# A nanobody against a bacterial SnoaL-like domain-containing protein

The target is a bacterial SnoaL-like domain-containing protein: MVFQLLWTQAVVDPLGEMVARNFVDHLANRDLDRTTALLSAKVNFDGKVVEGEEARSAFLQRTFAAHPASIRFSRVTVMTGPQAVARFGRPPARLGTLNLDRALVVLARRKIGGLVLVLEEEDRIPGRWRVVALTD

The starting nanobody, numbered sequentially along its chain, is: QVQLAETGGGLVQPGGARTLSCAASESLSSFSILGWYRQAPGKPRELVAEISSLDVKEYGDSLKGRFTISRDNAANTVNLQMNNLAPEDTALYYCNAIRIRSFSFSAYWGQGTQVTVSS

Backbone model:
């Protein structure tokens, strides 16, 4: 906590990191309710925008069905949006328009394959991080 | 199928140096992350170094300064220069490549090359 640097964009917000890691854990444990609770109201699921609690929950249920065993992530890396752009360039167009200046980008790696998440902070609730995009 | 082939392992004296090389069957520009991992007997596999498509480098704890990752696009290899080697650096060293594209996240591994630092 004392290592937060005021003049760099490279420091990951600790609350945002906690939310990101909790989401990955909930997803790995197939915890539908807790996973859904950390989604934004409008989420880009791999190029498909989904709104509403029932529709988002149904999409997660289909995702769990496509991965019938527990999802195990061997390495989870949380970056700021600027860090991700510096490392990899701009995100794929299918993720729509993202405000990467204030976003977190998560790489959740498996032995074969992985997951990319984007989280944004809701403007009216400081520290209220939510997943706005997910691609697999 | 992507193939990764490590070379450069072998027996090294303490304090010595060695360069590992990983050749890929596809252009290195097609990968988002290239890296080196190692696994000593009885220990988990750990990150040694990785390099992004835009040349951002990351190293395992306490390895920066001794180990340097580089990419040679002309030779289509990712290289690991290791200096001041010690017995605790003895491990099987693996090349890793990650491709992130629309609708896929793929990881590829080499078979590994053994580095042994004898006392």
């Amino acid at each position: 906590m004392v290592f937060q640097l005021l003049w760099t964009q490279a420091v990951v917000d600790p609350l945002g990191e906690m939310v990101a890691r909790n989401f990955v854990d909930h997803l790995a444990n197939r915890d539908l309710d807790r996973t859904t609770a950390l989604l934004s109201a409008k989420v880009n699921f791999d190029g498909k925008v989904v709104e509403g609690e029932e529709a988002r929950s149904a999409f997660l249920q289909r995702t769990f069905a496509a991965h019938p065993a527990s999802i195990r992530f061997s390495r989870v890396t949380v970056m700021t949006g600027p860090q991700a752009v510096a490392r990899f360039g701009r995100p794929p167009a299918r993720l729509g328009t993202l405000n990467l200046d204030r976003a977190l980008v998560v790489l959740a790696r498996r032995k074969i394959g992985g997951l990319v998440l984007v989280l944004e902070e809701e403007d009216r609730i400081p520290g209220r991080w939510r997943v706005v995009a997910l691609t697999d | 199928q992507v193939q990764l082939a490590e070379t450069g392992g072998g027996l090294v004296q303490p304090g010595g140096a060695r360069t590992l090389s990983c050749a890929a069957s596809e252009s290195l520009s097609s990968f988002s992350i290239l890296g080196w991992y190692r696994q000593a007997p009885g220990k988990p596999r750990e990150l040694v170094a990785e390099i992004s498509s835009l040349d951002v480098k990351e190293y395992g704890d306490s390895l920066k300064g001794r180990f340097t990752i580089s990419r040679d696009n002309a030779a289509n290899t990712v290289n690991l220069q290791m200096n001041n080697l010690a017995p605790e650096d003895t491990a099987l060293y693996y090349c890793n490549a990650i491709r992130i594209r629309s609708f896929s996240f793929s990881a590829y591994w080499g078979q590994g090359t053994q580095v042994t630092v004898s006392s």

All structures and binding outcomes here are predictions, with no affinity measurements behind them.

## CDR3 and its neighboring loops

The first mutant is F103L/A107I. In the binder's CDR3, F103 rests against target D46 and R94, while A107 grazes target residues 110 to 113. The pair is predicted to be tolerated but brings no gain, so the starting design stays. I107 meets target I112 and G113, whereas L103 makes little contact, so a gain may offset a loss.

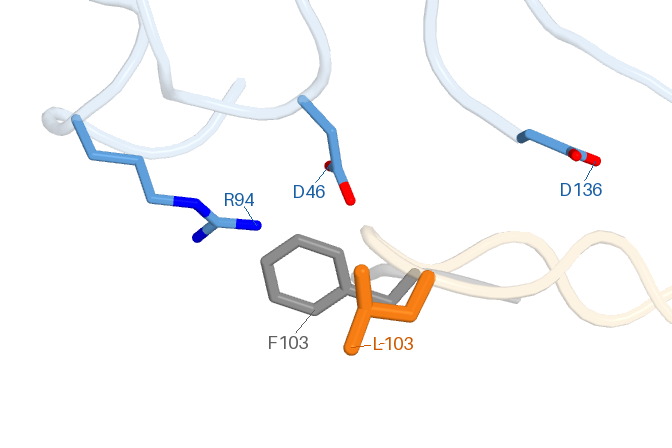
F103L near target D46, R94 and D136, with the old side chain gray, the new one orange and target residues blue. These views use one predicted model apiece and draw its polar contacts as dashes; the text goes by what most predictions agree on, which may be fewer bonds.

Next comes L54F/S104G/A107G. Binder L54 lies against target A86, R87 and F88, sharing a backbone hydrogen bond with R87; S104 and A107 only skim the target. The mutant scores below the starting design and is dropped. It cannot be placed reliably on the target, perhaps because the ring crowds CDR2 or the glycines loosen CDR3.

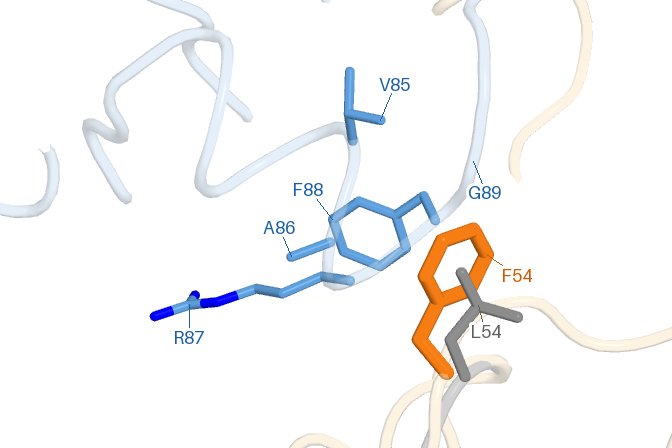
L54F overlaid on the earlier complex, beside target A86, R87 and F88.

I100F/F103L replaces an isoleucine that just reaches target L107 and V116, and the phenylalanine on target D46 and R94. Predicted binding is greatly improved, making this the best design so far. F100 meets target F88 and L107, while L103 settles among target D46, L95, V116, A133, L134 and T135. Backbone hydrogen bonds now join binder L103 to target V116 and binder F105 to target G114. L103 does not sit this way in the first mutant, which suggests that F100 helps seat the loop on this largely hydrophobic surface.

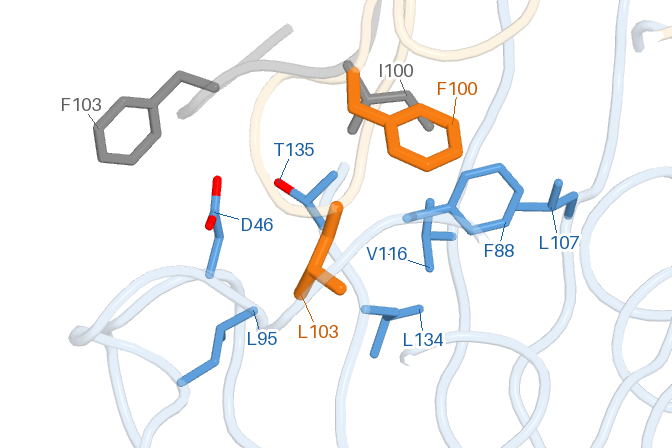
I100F/F103L, with the old binder overlaid on the new complex, near target F88, L95, L107 and V116.

On that background, S32L/F100L/S102I alters a serine that brushes target F88, the ring on target F88 and L107, and a serine hydrogen-bonded to target D46 and R94. It is predicted to be very damaging and is not kept. No dependable complex emerges; losing the aromatic surface or crowding position 102 could be responsible.

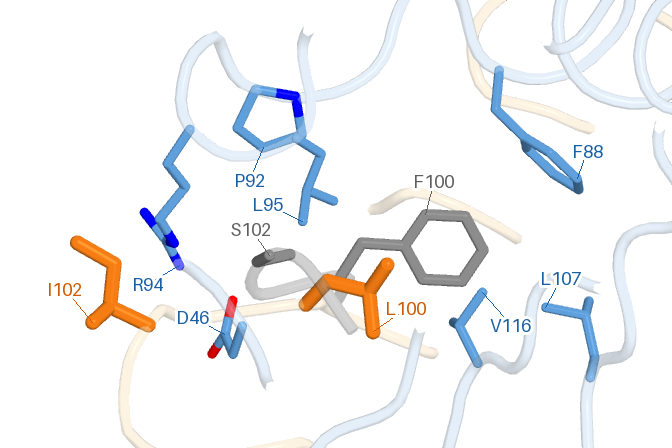
F100L/S102I overlaid on the earlier complex, near target D46, F88, R94 and L107.

In L54I/F105L, the original leucine contacts target R87 and F88, and the phenylalanine spans target L107, R109 and residues 113 to 116. This mutant scores far below the best design so far, and its placement is uncertain. Leucine may be too small to cover the ring's patch, although branching at 54 could also matter.

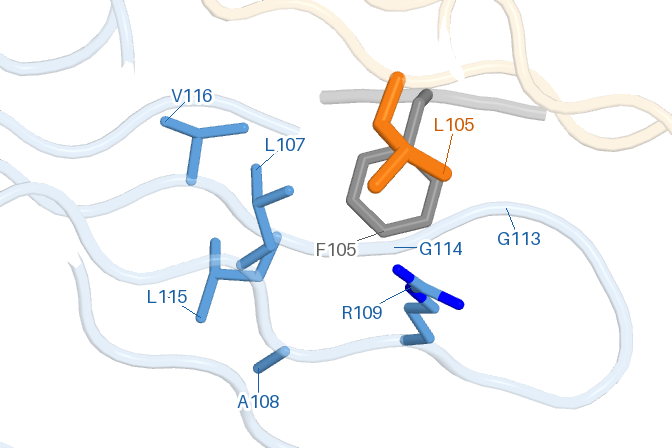
F105L beside target L107, R109 and G113 to V116.

E58F/L103A/S106T changes a glutamate salt-bridged to target R87, the leucine beside target L95 and V116, and a serine near target I112. Predicted binding is sharply reduced, and the mutant is discarded. With no trustworthy structure, the likely costs are a lost charge pair and an underfilled hydrophobic site.

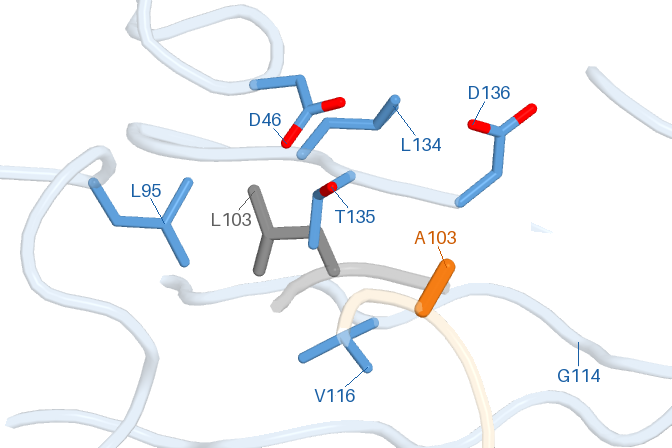
L103A among target D46, L95, V116 and L134.

## Around target R87, F88 and R94

I33A/L54K/S102G replaces an isoleucine on target F88, a leucine on target R87 and F88, and the serine bonded to target D46 and R94. The combination is predicted to be advantageous and becomes the best design so far. K54 lies along target A86, R87 and F88, and F100 gains target V116. A33 and G102 make only faint contact, and binder E50 loses its salt bridge to target R75. Smaller side chains may let CDR3 settle, but no single replacement can be credited.

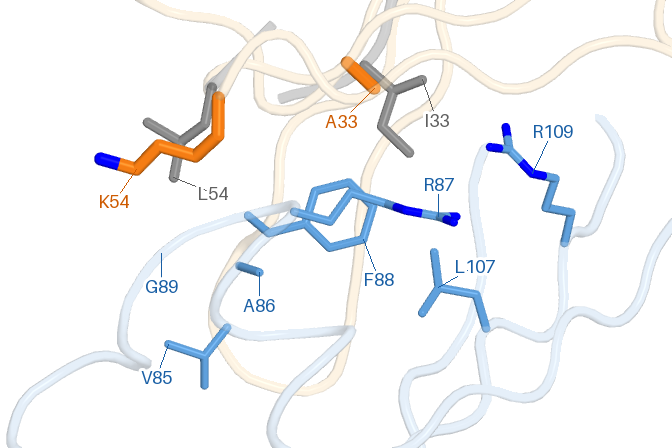
I33A/L54K near target A86, R87, F88 and L107.

S53W/S104G changes two lightly engaged serines, the first near target R87 and F88, the second near target residues 114 to 116 and T135. It is predicted to weaken binding greatly and is set aside. W53 contacts target F88 and hydrogen-bonds to its backbone, but K54 loses that residue, and L103 and F105 lose their backbone bonds to the target. A flexible glycine or a bulky tryptophan may pull CDR3 out of alignment, outweighing the local gain.

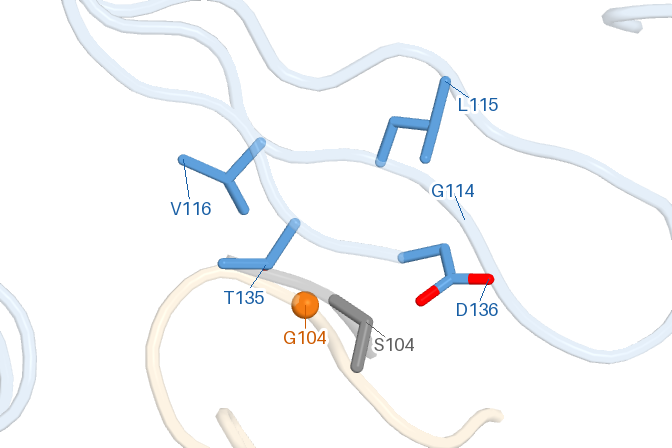
S104G beside target G114, L115, V116 and T135.

In K54F/V56Q/G102I, the outgoing lysine covers target A86 to F88, the valine touches target R87, and the glycine sits near target D46 and R94. The mutant is predicted to be very harmful and yields no reliable complex. Both F54 and I102 appear in earlier losing mutants, so bulk at either position is suspect, though neither is tested alone.

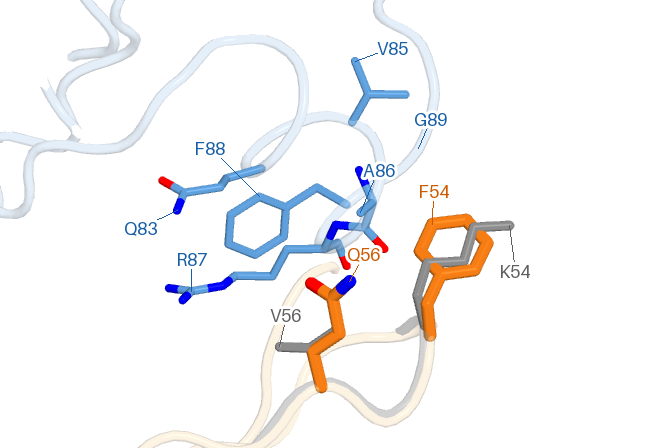
K54F/V56Q overlaid on the earlier complex, near target A86, R87 and F88.

S53K/E58Q replaces the serine bordering target R87 and F88 and the glutamate now paired with target R75 and R87. It scores far below the best design so far, with its binding geometry unresolved. Adding a positive charge and removing a negative one probably suits these arginines poorly.

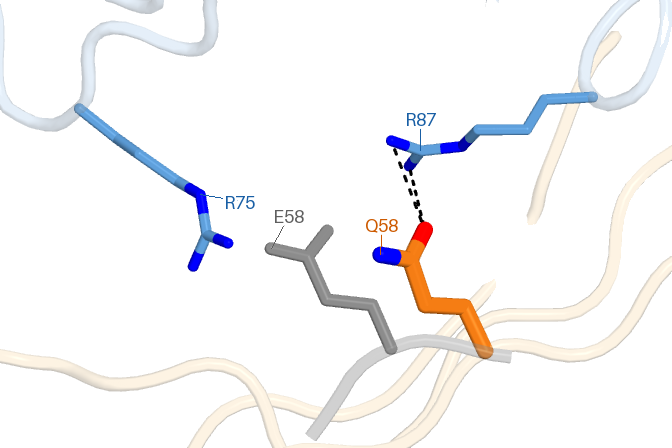
E58Q with target R75 and R87.

## The target loop around I112

S53I/S106D/A107I revisits the serine near target F88, along with a serine grazing target I112 and G113 and an alanine that contacts I112 and bonds to its backbone. It is predicted to strengthen binding, and all three replacements carry forward. I53 rests on target F88, while I107 keeps the backbone bond and extends to target R109 and G113. D106 stays peripheral. Added nonpolar contact is a plausible cause, and the aspartate may also suit the basic surroundings, though it forms no salt bridge.

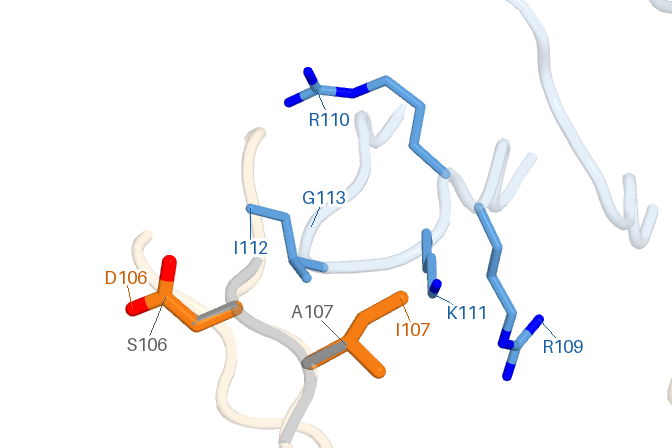
S106D/A107I beside target R109 to G113.

G102N/S104Y/I107L changes the glycine near target R94, the serine near target T135, and the new isoleucine on target R109, I112 and G113. Predicted binding is greatly reduced, so the mutant is dropped. Yet N102 hydrogen-bonds to target R94, Y104 meets target T135, and L107 keeps the isoleucine's partners. These contacts do not explain the loss.

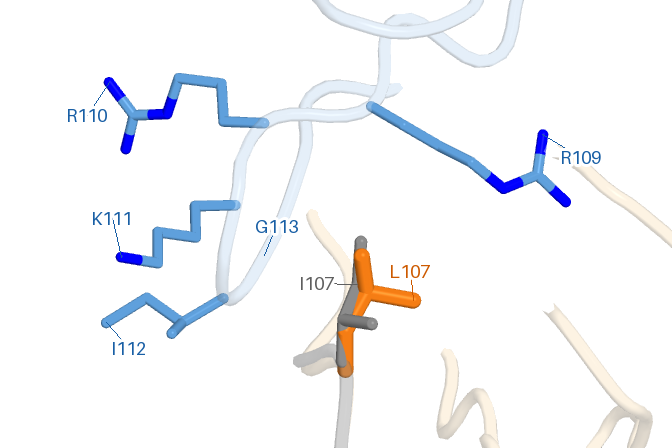
I107L beside target R109, I112 and G113.

## The surfaces around target V116 and R87

G102Q/L103S alters the same glycine and the leucine nestled among target L95, V116 and L134. It is predicted to be highly damaging, and no convincing placement is found. A small polar serine probably cannot fill the leucine's site, and glutamine may crowd position 102.

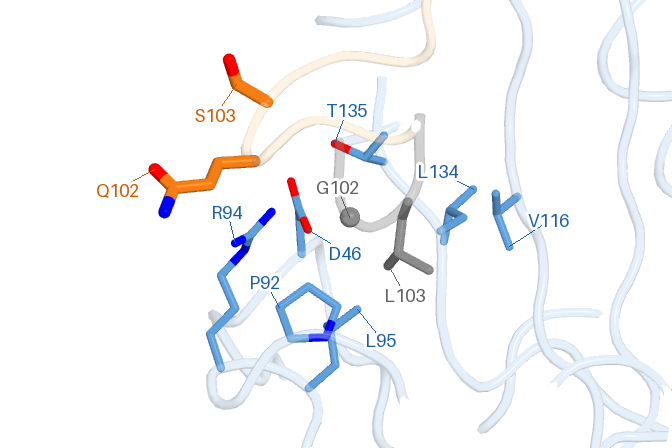
G102Q/L103S overlaid on the earlier complex, near target D46, R94, L95 and V116.

In S32N/K54N/I98L, the original serine and isoleucine only brush target F88 and R109, respectively, while the lysine lies along target A86 to F88. Predicted binding is essentially unchanged, and the best design so far stays. N54 hydrogen-bonds to the backbone of target A86 and contacts R87, perhaps making up for the lysine. N32 and L98 remain marginal.

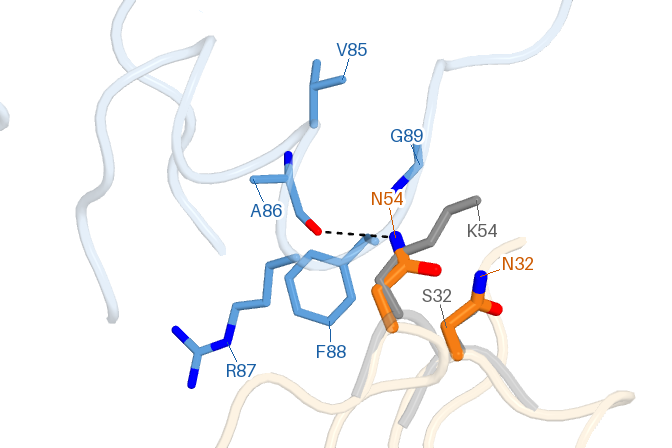
S32N/K54N near target A86, R87 and F88.

S52L/V56T replaces a serine that touches target R87 and F88 and hydrogen-bonds to the R87 backbone, plus the valine against that arginine. The mutant scores far below the best design so far and has no reliable bound structure. Leucine lacks the serine's hydroxyl and may not fit its space, although the more polar threonine could contribute.

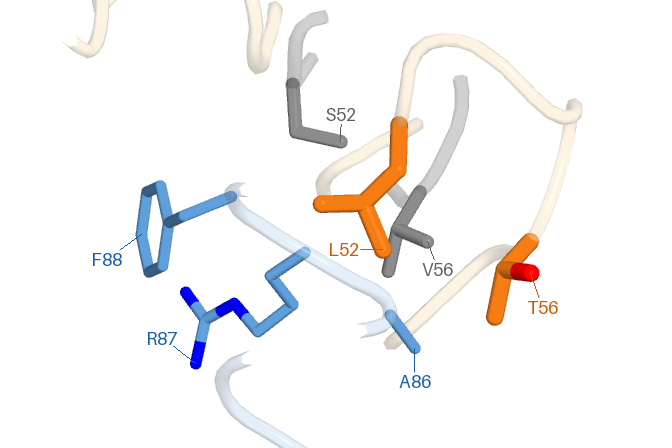
S52L/V56T beside target A86, R87 and F88.

I98D/L103V/F105N changes the isoleucine near target R109 and the two hydrophobic residues whose backbones bond to target V116 and G114. It is predicted to weaken binding severely, and its contacts cannot be assigned with confidence. Shortening one side chain and making the others polar probably strips away much of CDR3's hydrophobic contact.

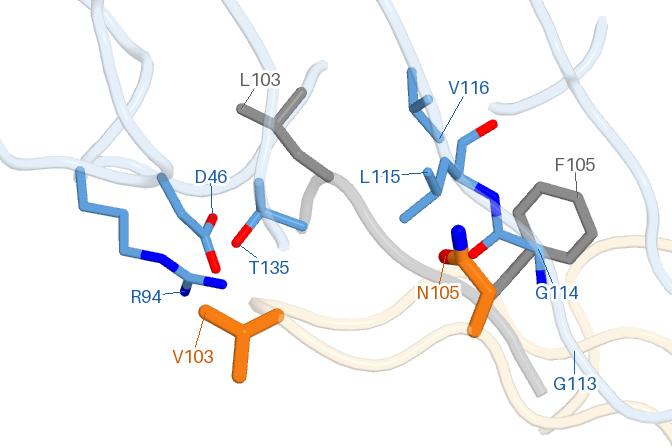
L103V/F105N overlaid on the earlier complex, near target D46, G114, L115 and V116.

## The interface as a whole

The best design overall carries I33A/S53I/L54K/I100F/S102G/F103L/S106D/A107I and scores far above the start: QVQLAETGGGLVQPGGARTLSCAASESLSSFSALGWYRQAPGKPRELVAEISIKDVKEYGDSLKGRFTISRDNAANTVNLQMNNLAPEDTALYYCNAIRFRGLSFDIYWGQGTQVTVSS

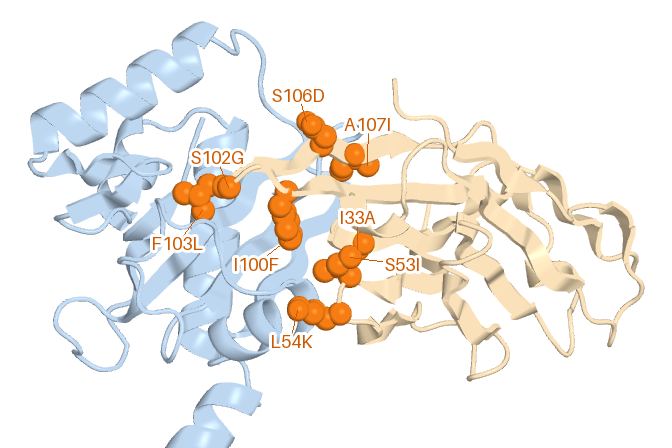
The final complex, with the target pale blue, the binder pale orange and side chains that differ from the start as orange spheres.

The predictions favor a hydrophobic CDR3: an aromatic ring at 100 against target F88, L107 and V116, leucine at 103 beside target L95 and L134, phenylalanine at 105, and isoleucine at 107. The backbones of binder residues 103, 105 and 107 hydrogen-bond to target V116, G114 and I112, respectively.

In CDR2, they favor acidic E50 and E58 facing the target's R75, R87 and R109, a small hydrogen-bonding serine at 52, and isoleucine at 53 against target F88. Binder position 54 accepts lysine or asparagine. Framework residues Y37 and W109 add hydrogen bonds to target R75 and the backbone of target K111.

Mutants are predicted to fare worse when they shrink binder F100, L103 or F105, remove the charge of E58, enlarge S52, put phenylalanine at 54, put anything larger than serine at 102, or swap S104 for glycine or tyrosine. Because every mutant combines replacements, these preferences are inferred from patterns and are not isolated effects.